Q: The methionine at the very start of YafQ, an mRNA interferase, lies in the site this antibody Fv is modelled against. What surrounds it?

Target: MLELELATQFKRDLKKIVKQGKDRKLIDSIVGQLQREEPLHPKHQDHNLSGNWHGYRECHITPDWLLIYKVIKDECMQLLRLSRTGSHSDLFK

Starting Fv: VH: QVQLVQSGAEVKKPGASVKVSCKAFGYTFTVRRVHWVRQAPGQGLEWVGWIRFINGETNYAQKFQGRVTMTRDTSISTAYMELSRLRSDDTAVYYCARPDRKINVIDIWGQGTMVTVSS VL: DIQMTQSPSSVSASVGDRVTIACRASESVFLNLNWYQQRPGKAPQLLIYAASYLDSGVPSRFSGSGSGTDFTLTINSLQPEDFATYYCQQSPITSYTFGGGTKLEIK

Predicted complex (target, then binder):
């Protein structure tokens, strides 16, 4: 299983999502699958990002709820970094 | 099979220091972190900190900042925990432990080292 | 550091009973919640990892559930060998913390 690291902005994003009444269990489940390196169901549209987000991945918790993350593996670390979460407009505005 | 063997019991006076060792057998310390956990008599488990064996990076529980030092010697597959300025409430069994390679969760424990701090 | 609160601190039950132990984290740990069993005079043993996954060799009468901040360990049909203290433990980030423990006493 990958170790977990939360970016400062992700923590803020998560608080906002919870205030909006979104179901935390959904992101907990996806993060758990990512830590176990299990493939996500195709409905989550897990894919590589490009451009300014090169090296990061994005998946859909729900159609309007995104998670941006990065897997870092080297001799010292096996790490899942959670960078951002929220709606497309919130993350790419 | 992996086994963690710890140094023997210690009796110390208040104000002294103690250094506990933890040697791995069967594998080198190739796991990312070695943990130290203590348990005072009749009390619960308390995480002290970890050391990342390959590079020596450490993270200590806030309660132990400034009193604990964790080190390792890669040539003999041994991790160390040193606790300074001992007081009577540091009396505990000190365990070293490491994660299972696959699940990356603490699963392999040393036998424990009793440290007694008394006048 | 994330605070872990376990309840109850002790429970007394009979063989065959169903026992539920609760664990609450001060902030979300996602699914990164583990359960340990410790018998008197022994080092702890992993029972459950990632909230609900049984470690190898753990009897199916043990189950875990929950995510985020609220978790439970359930023992269905309590057996005499289940007399022990149970700890939850979180490990989602750089620090690790244990719950205060729940002592299970068999009547």

A: All structures and binding effects here are computed predictions, not measurements. Numbering is sequential along each chain; antibody residues carry VH or VL, and the rest are YafQ's. CDR-H3 meets Met1, VH Arg33 forms a salt bridge with Glu3, and CDR-H2 rests on Glu75 and Cys76. VL Phe30 nestles among Leu4, Leu6, Phe10 and Val31, between strand and helices.

Q: How does a mutant with VH R32H, K102E and N104F fare?

A: It is inferior by the score to the start, which remains the parent. VH His32 loses Gln78, while positions 102 and 104 in CDR-H3 give up their hydrogen bonds to Met1's backbone. CDR-H2 loses packing too.

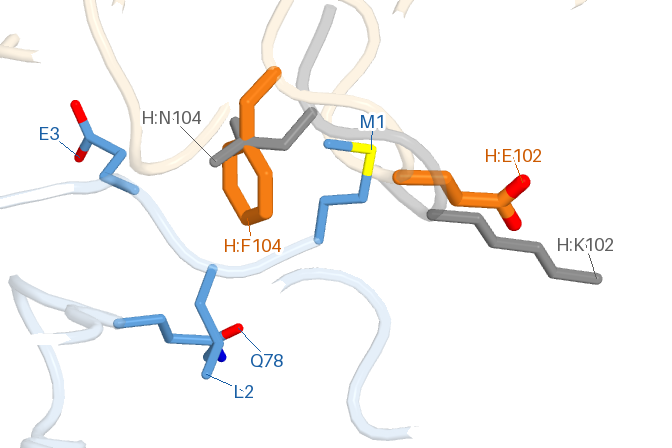
VH N104F and K102E beside Met1, Glu3 and Gln78, with old side chains gray, new ones orange and target residues blue. Throughout, dashed lines are the polar contacts of just the one model drawn; only those that persist from model to model count as bonds in the text.

Q: What about VH N104L with VL L31F and N32R?

A: By the score it is far inferior, and its pose is uncertain. Leucine cannot supply the side-chain hydrogen bond of VH Asn104 to Met1, and arginine may be too long where VL Asn32 bonded to Gln35.

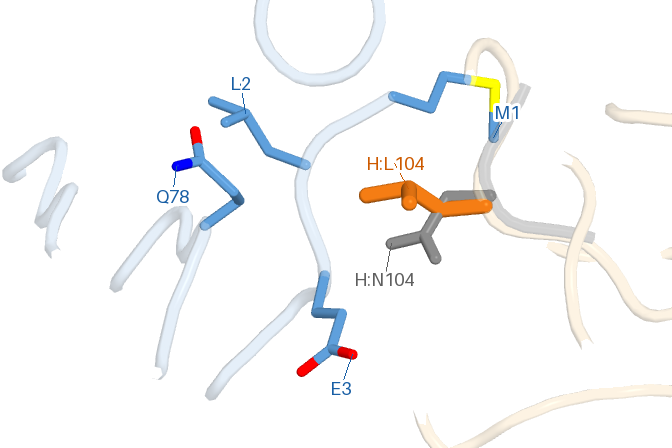
VH N104L laid onto the parent's pose, near Met1 and Gln78.

Q: And VH R33E and I103L with VL P92D?

A: Far inferior by the score, again without a reliable placement. An acid replaces the arginine paired with Glu3, so repulsion is plausible. The other positions only grazed Met1 and Leu4, but could contribute.

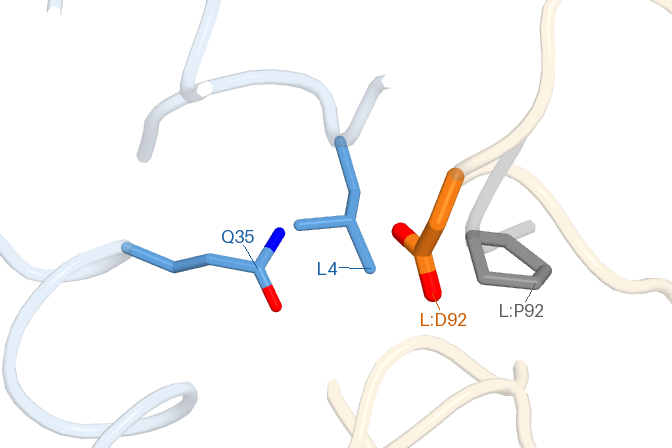
VL P92D beside Leu4 and Gln35.

Q: What do VH N104Y and VL L31Q do?

A: This mutant is superior by the score and becomes the parent. VH Tyr104 gives up a hydrogen bond to Met1 but lies against both Met1 and Gln78. In CDR-L1, VL Gln31 hydrogen-bonds to Arg36, which leucine merely brushed. Either could account for the gain.

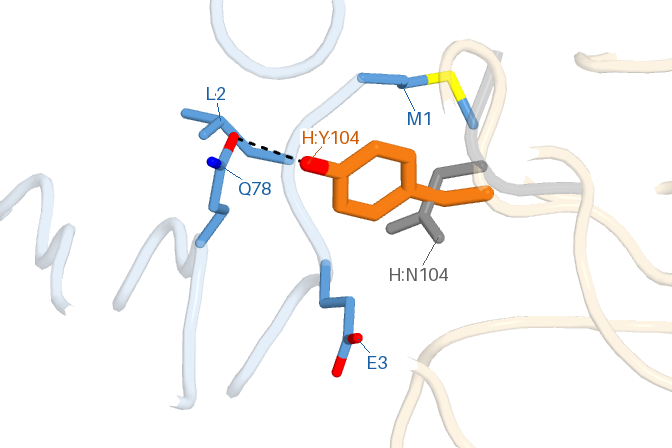
VH N104Y beside Met1, Leu2, Glu3 and Gln78.

Q: How about VH V31T and Y104F?

A: The score is about level, so the parent stays. VH Thr31 settles against Glu75, and VH Phe104 keeps the packing on Met1 and Gln78, suggesting that the hydroxyl adds little in this setting.

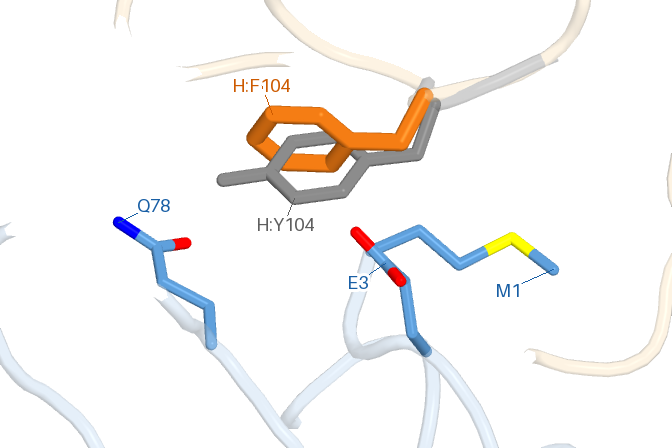
VH Y104F beside Met1, Glu3 and Gln78.

Q: And VH R33N with VL F30I?

A: That pair is far inferior by the score. The Glu3 salt bridge disappears, and VL Ile30 keeps Asp28 and Val31 but loses Leu4, Leu6, Phe10 and Leu82. Isoleucine apparently lacks the ring's reach, though the two losses cannot be separated.

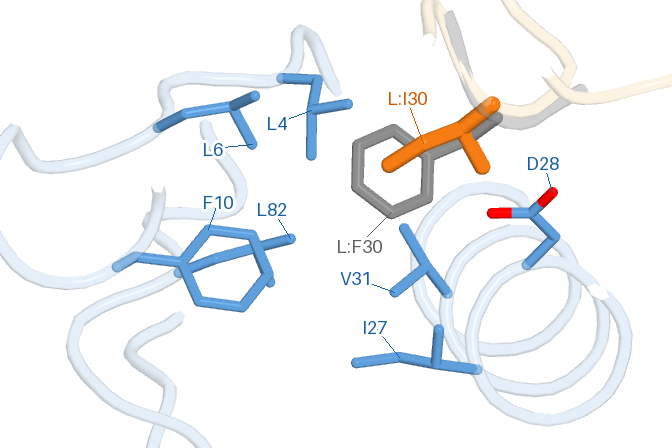
VL F30I among Leu4, Leu6, Phe10, Val31 and Leu82.

Q: What happens with VH K102W and VL N32Y?

A: The score rates it far inferior, and no dependable pose emerges. Large rings may crowd the places where VH Lys102 bonded to Met1's backbone and VL Asn32 to Gln35.

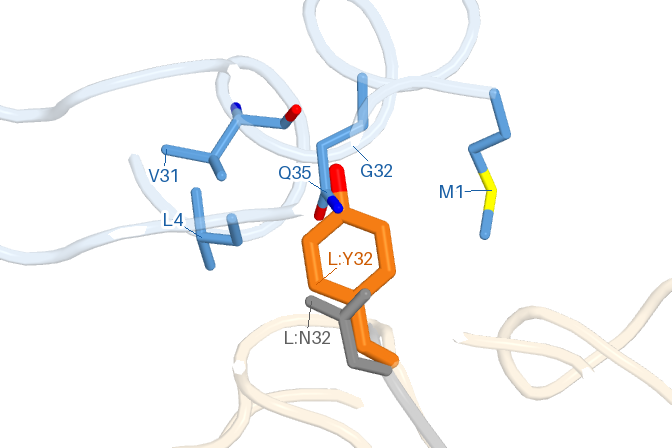
VL N32Y laid onto the parent's pose, near Leu4 and Gln35.

Q: What of VH V31N, P99L and K102E?

A: Superior by the score, so all three carry forward. VH Asn31 hydrogen-bonds to Glu75's backbone, as valine's side chain cannot. VH Leu99 just reaches Glu3, and VH Glu102 retains the backbone bond to Met1. Elsewhere VL Glu27 gains a salt bridge with Lys11. No single mutation can be credited.

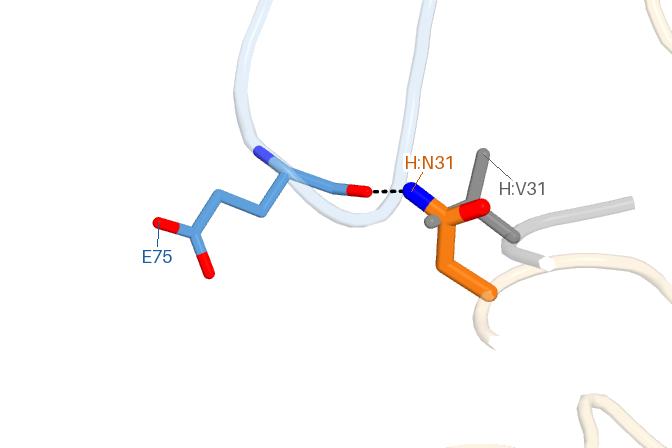
VH V31N beside Glu75.

Q: How do VH I103V and Y104M do with VL E27D?

A: They prove inferior by the score. VH Met104 loses the ring's contact with Leu2, and VL Asp27 loses Lys11, probably because aspartate is shorter. VH position 103 skims Met1 either way.

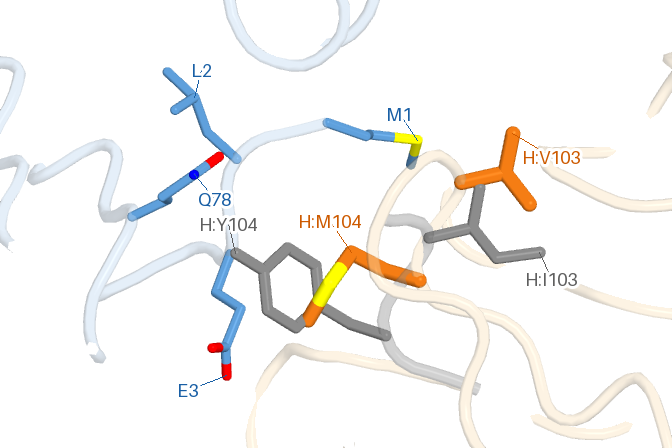
VH Y104M and I103V beside Met1, Leu2 and Glu3.

Q: And VH Y104F with VL Y53F?

A: By the score, this is inferior. VH Phe104 preserves the packing and VL Phe53 leans more closely on Arg36, yet the Lys11 salt bridge and some packing elsewhere vanish. The local contacts do not explain the decline.

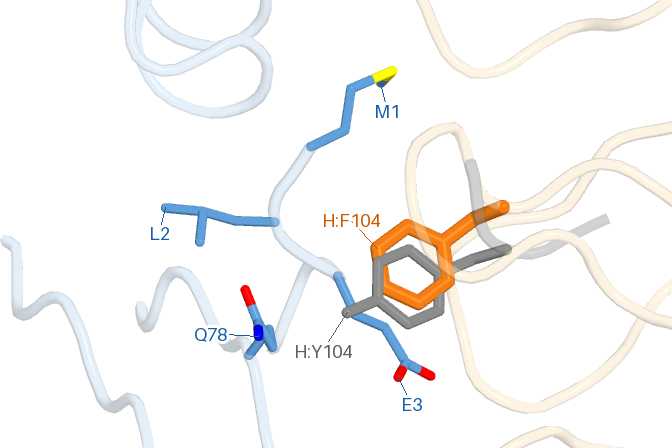
VH Y104F beside Met1, Leu2, Glu3 and Gln78.

Q: What about VH V105A and VL P92L?

A: The mutant is superior by the score and takes over as parent. In CDR-L3, VL Leu92 presses against Leu4 and Leu6, where proline hardly reached Leu4. That hydrophobic fit is a likely reason. VH Ala105, like valine, makes no lasting contact, but might help indirectly, since neighboring VH Tyr104 gains a hydrogen bond to Gln78's backbone.

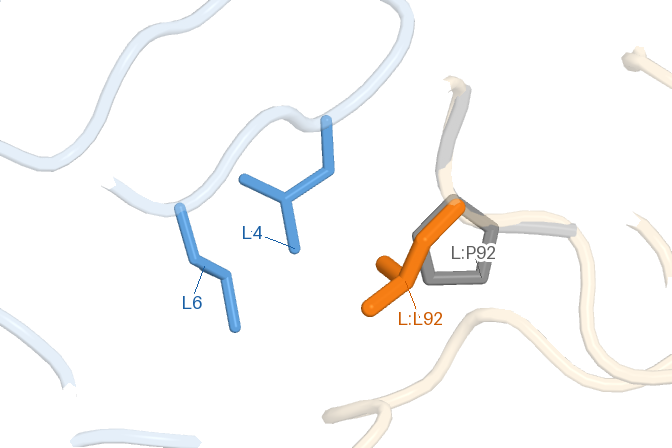
VL P92L beside Leu4 and Leu6.

Q: How does VH Y104N fare with VL N32L and A50F?

A: It comes out far inferior by the score. VH Asn104 lets go of the N-terminus and Gln78, and VL Leu32 touches Gln35 without hydrogen-bonding. VL Phe50 spreads from Met1 onto Gly32, Gln35 and Arg36, perhaps displacing VL Gln31, whose bond to Arg36 is lost.

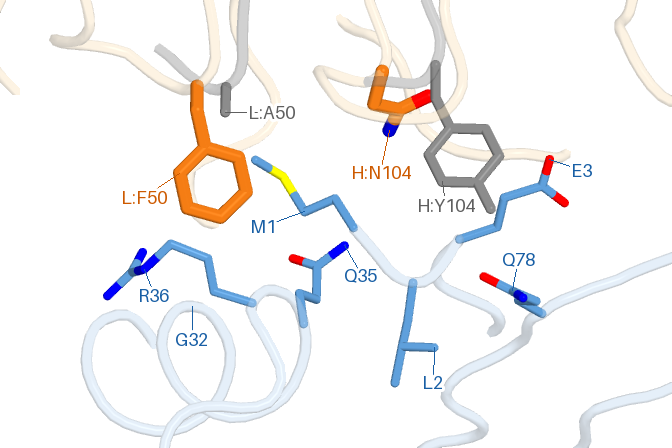
VH Y104N and VL A50F with Met1, Gln35, Arg36 and Gln78.

Q: And VH E102F with VL Q31D?

A: Inferior by the score. VH Phe102 loses the hydrogen bonding to Met1. VL Asp31 loses Arg36 despite its complementary charge; it may be too short, or repelled by nearby Asp28.

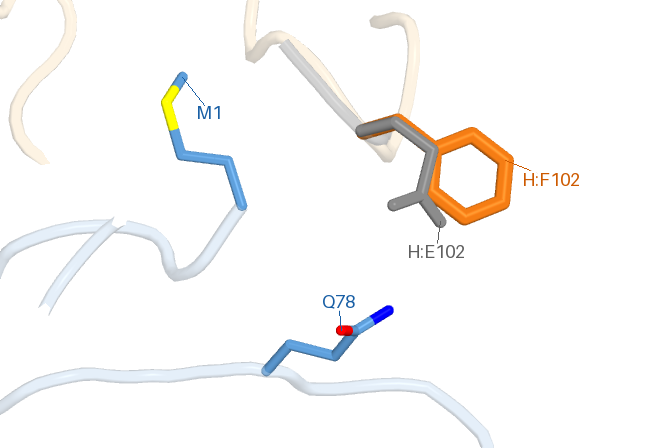
VH E102F beside Met1 and Gln78.

Q: What do VH E102K and VL S91N change?

A: The score is essentially unchanged, and the parent is kept. VH Lys102 maintains the backbone-to-backbone bond with Met1, suggesting that charge matters little there. VL Asn91, like serine, only grazes Glu3.

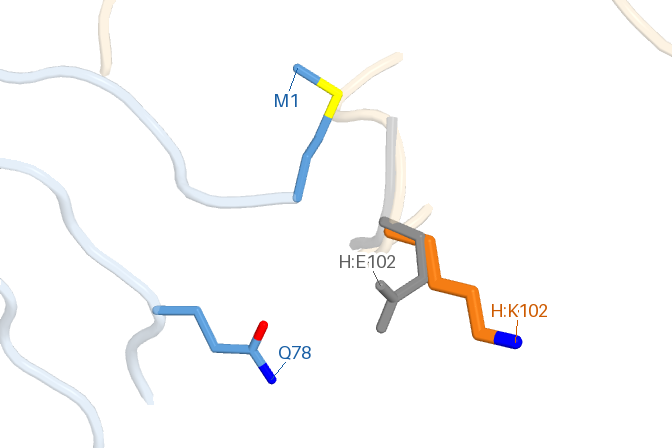
VH E102K beside Met1 and Gln78.

Q: What of VH I103G and VL Q31Y?

A: Together they are inferior by the score. VL Tyr31 trades the Arg36 hydrogen bond for packing on Asp28 and Gly32. VH position 103 has little contact before or after, but glycine may loosen the loop, as VH Tyr104 loses its bond to Met1 and its packing on Leu2 and Glu3.

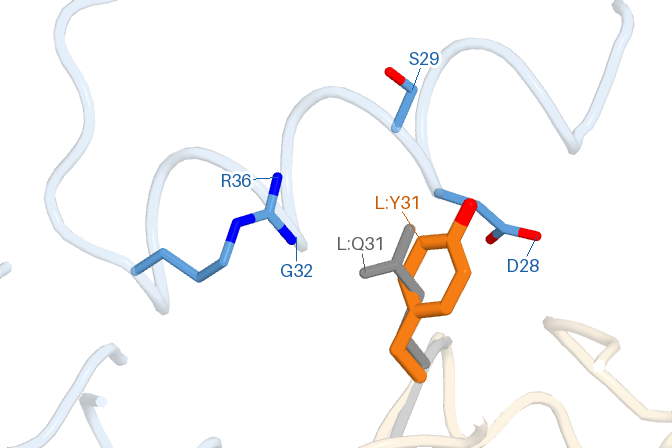
VL Q31Y beside Asp28, Gly32 and Arg36.

Q: And VH R33K with N55I?

A: The score marks it inferior. VH Lys33 still pairs with Glu3, and VH Ile55 gains contact with Cys76. However, VH Arg52 leaves Cys76 for Glu3, and VL Leu92 loses Leu6. Keeping the charge may not be enough to keep the surrounding arrangement.

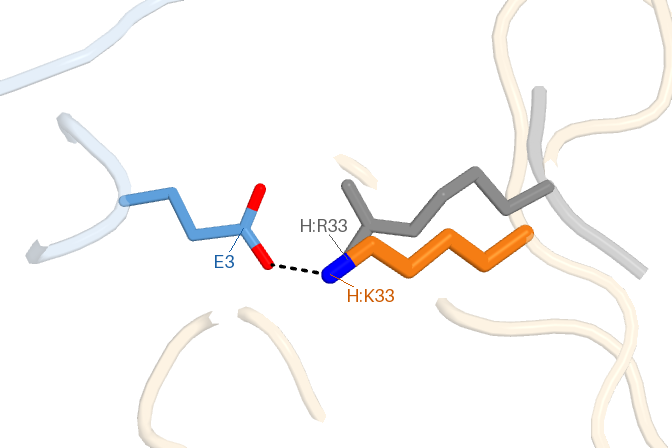
VH R33K beside Glu3.

Q: Which design is best overall?

A: The one carrying VH V31N, P99L, K102E, N104Y and V105A with VL L31Q and P92L. It is far superior to the start by the score, and its interface is predicted with confidence.

Final Fv: VH: QVQLVQSGAEVKKPGASVKVSCKAFGYTFTNRRVHWVRQAPGQGLEWVGWIRFINGETNYAQKFQGRVTMTRDTSISTAYMELSRLRSDDTAVYYCARLDREIYAIDIWGQGTMVTVSS VL: DIQMTQSPSSVSASVGDRVTIACRASESVFQNLNWYQQRPGKAPQLLIYAASYLDSGVPSRFSGSGSGTDFTLTINSLQPEDFATYYCQQSLITSYTFGGGTKLEIK

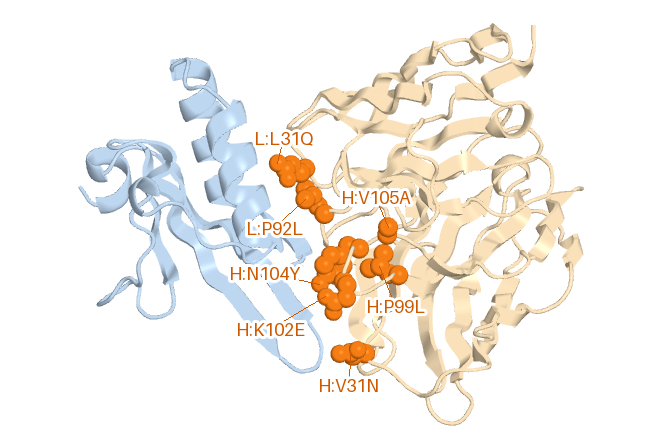
The final complex, with YafQ pale blue, the Fv pale orange and side chains that differ from the start as orange spheres.

Q: So what does YafQ want from a binder?

A: The mutations come in groups, so individual preferences are inferred. On the hydrophobic patch around Leu4 and Leu6, the predictions favor phenylalanine at VL 30 and leucine at VL 92. At the N-terminus they favor tyrosine at VH 104, which both packs and hydrogen-bonds, and a backbone bond from VH 102, where glutamate or lysine serves.

Around these they favor polar partners of suitable reach: VH Arg33 for Glu3, VH Asn31 and VH Arg52 for the backbone of Glu75 and Cys76, VL Glu27 for Lys11, VL Gln31 for Arg36 and VL Asn32 for Gln35. They disfavor mutants that replace VH Arg33, shorten VL Glu27, remove the ring at VL 30 or VH 104, put glycine at VH 103, or bring bulky rings to VH 102 or VL 31, 32 or 50.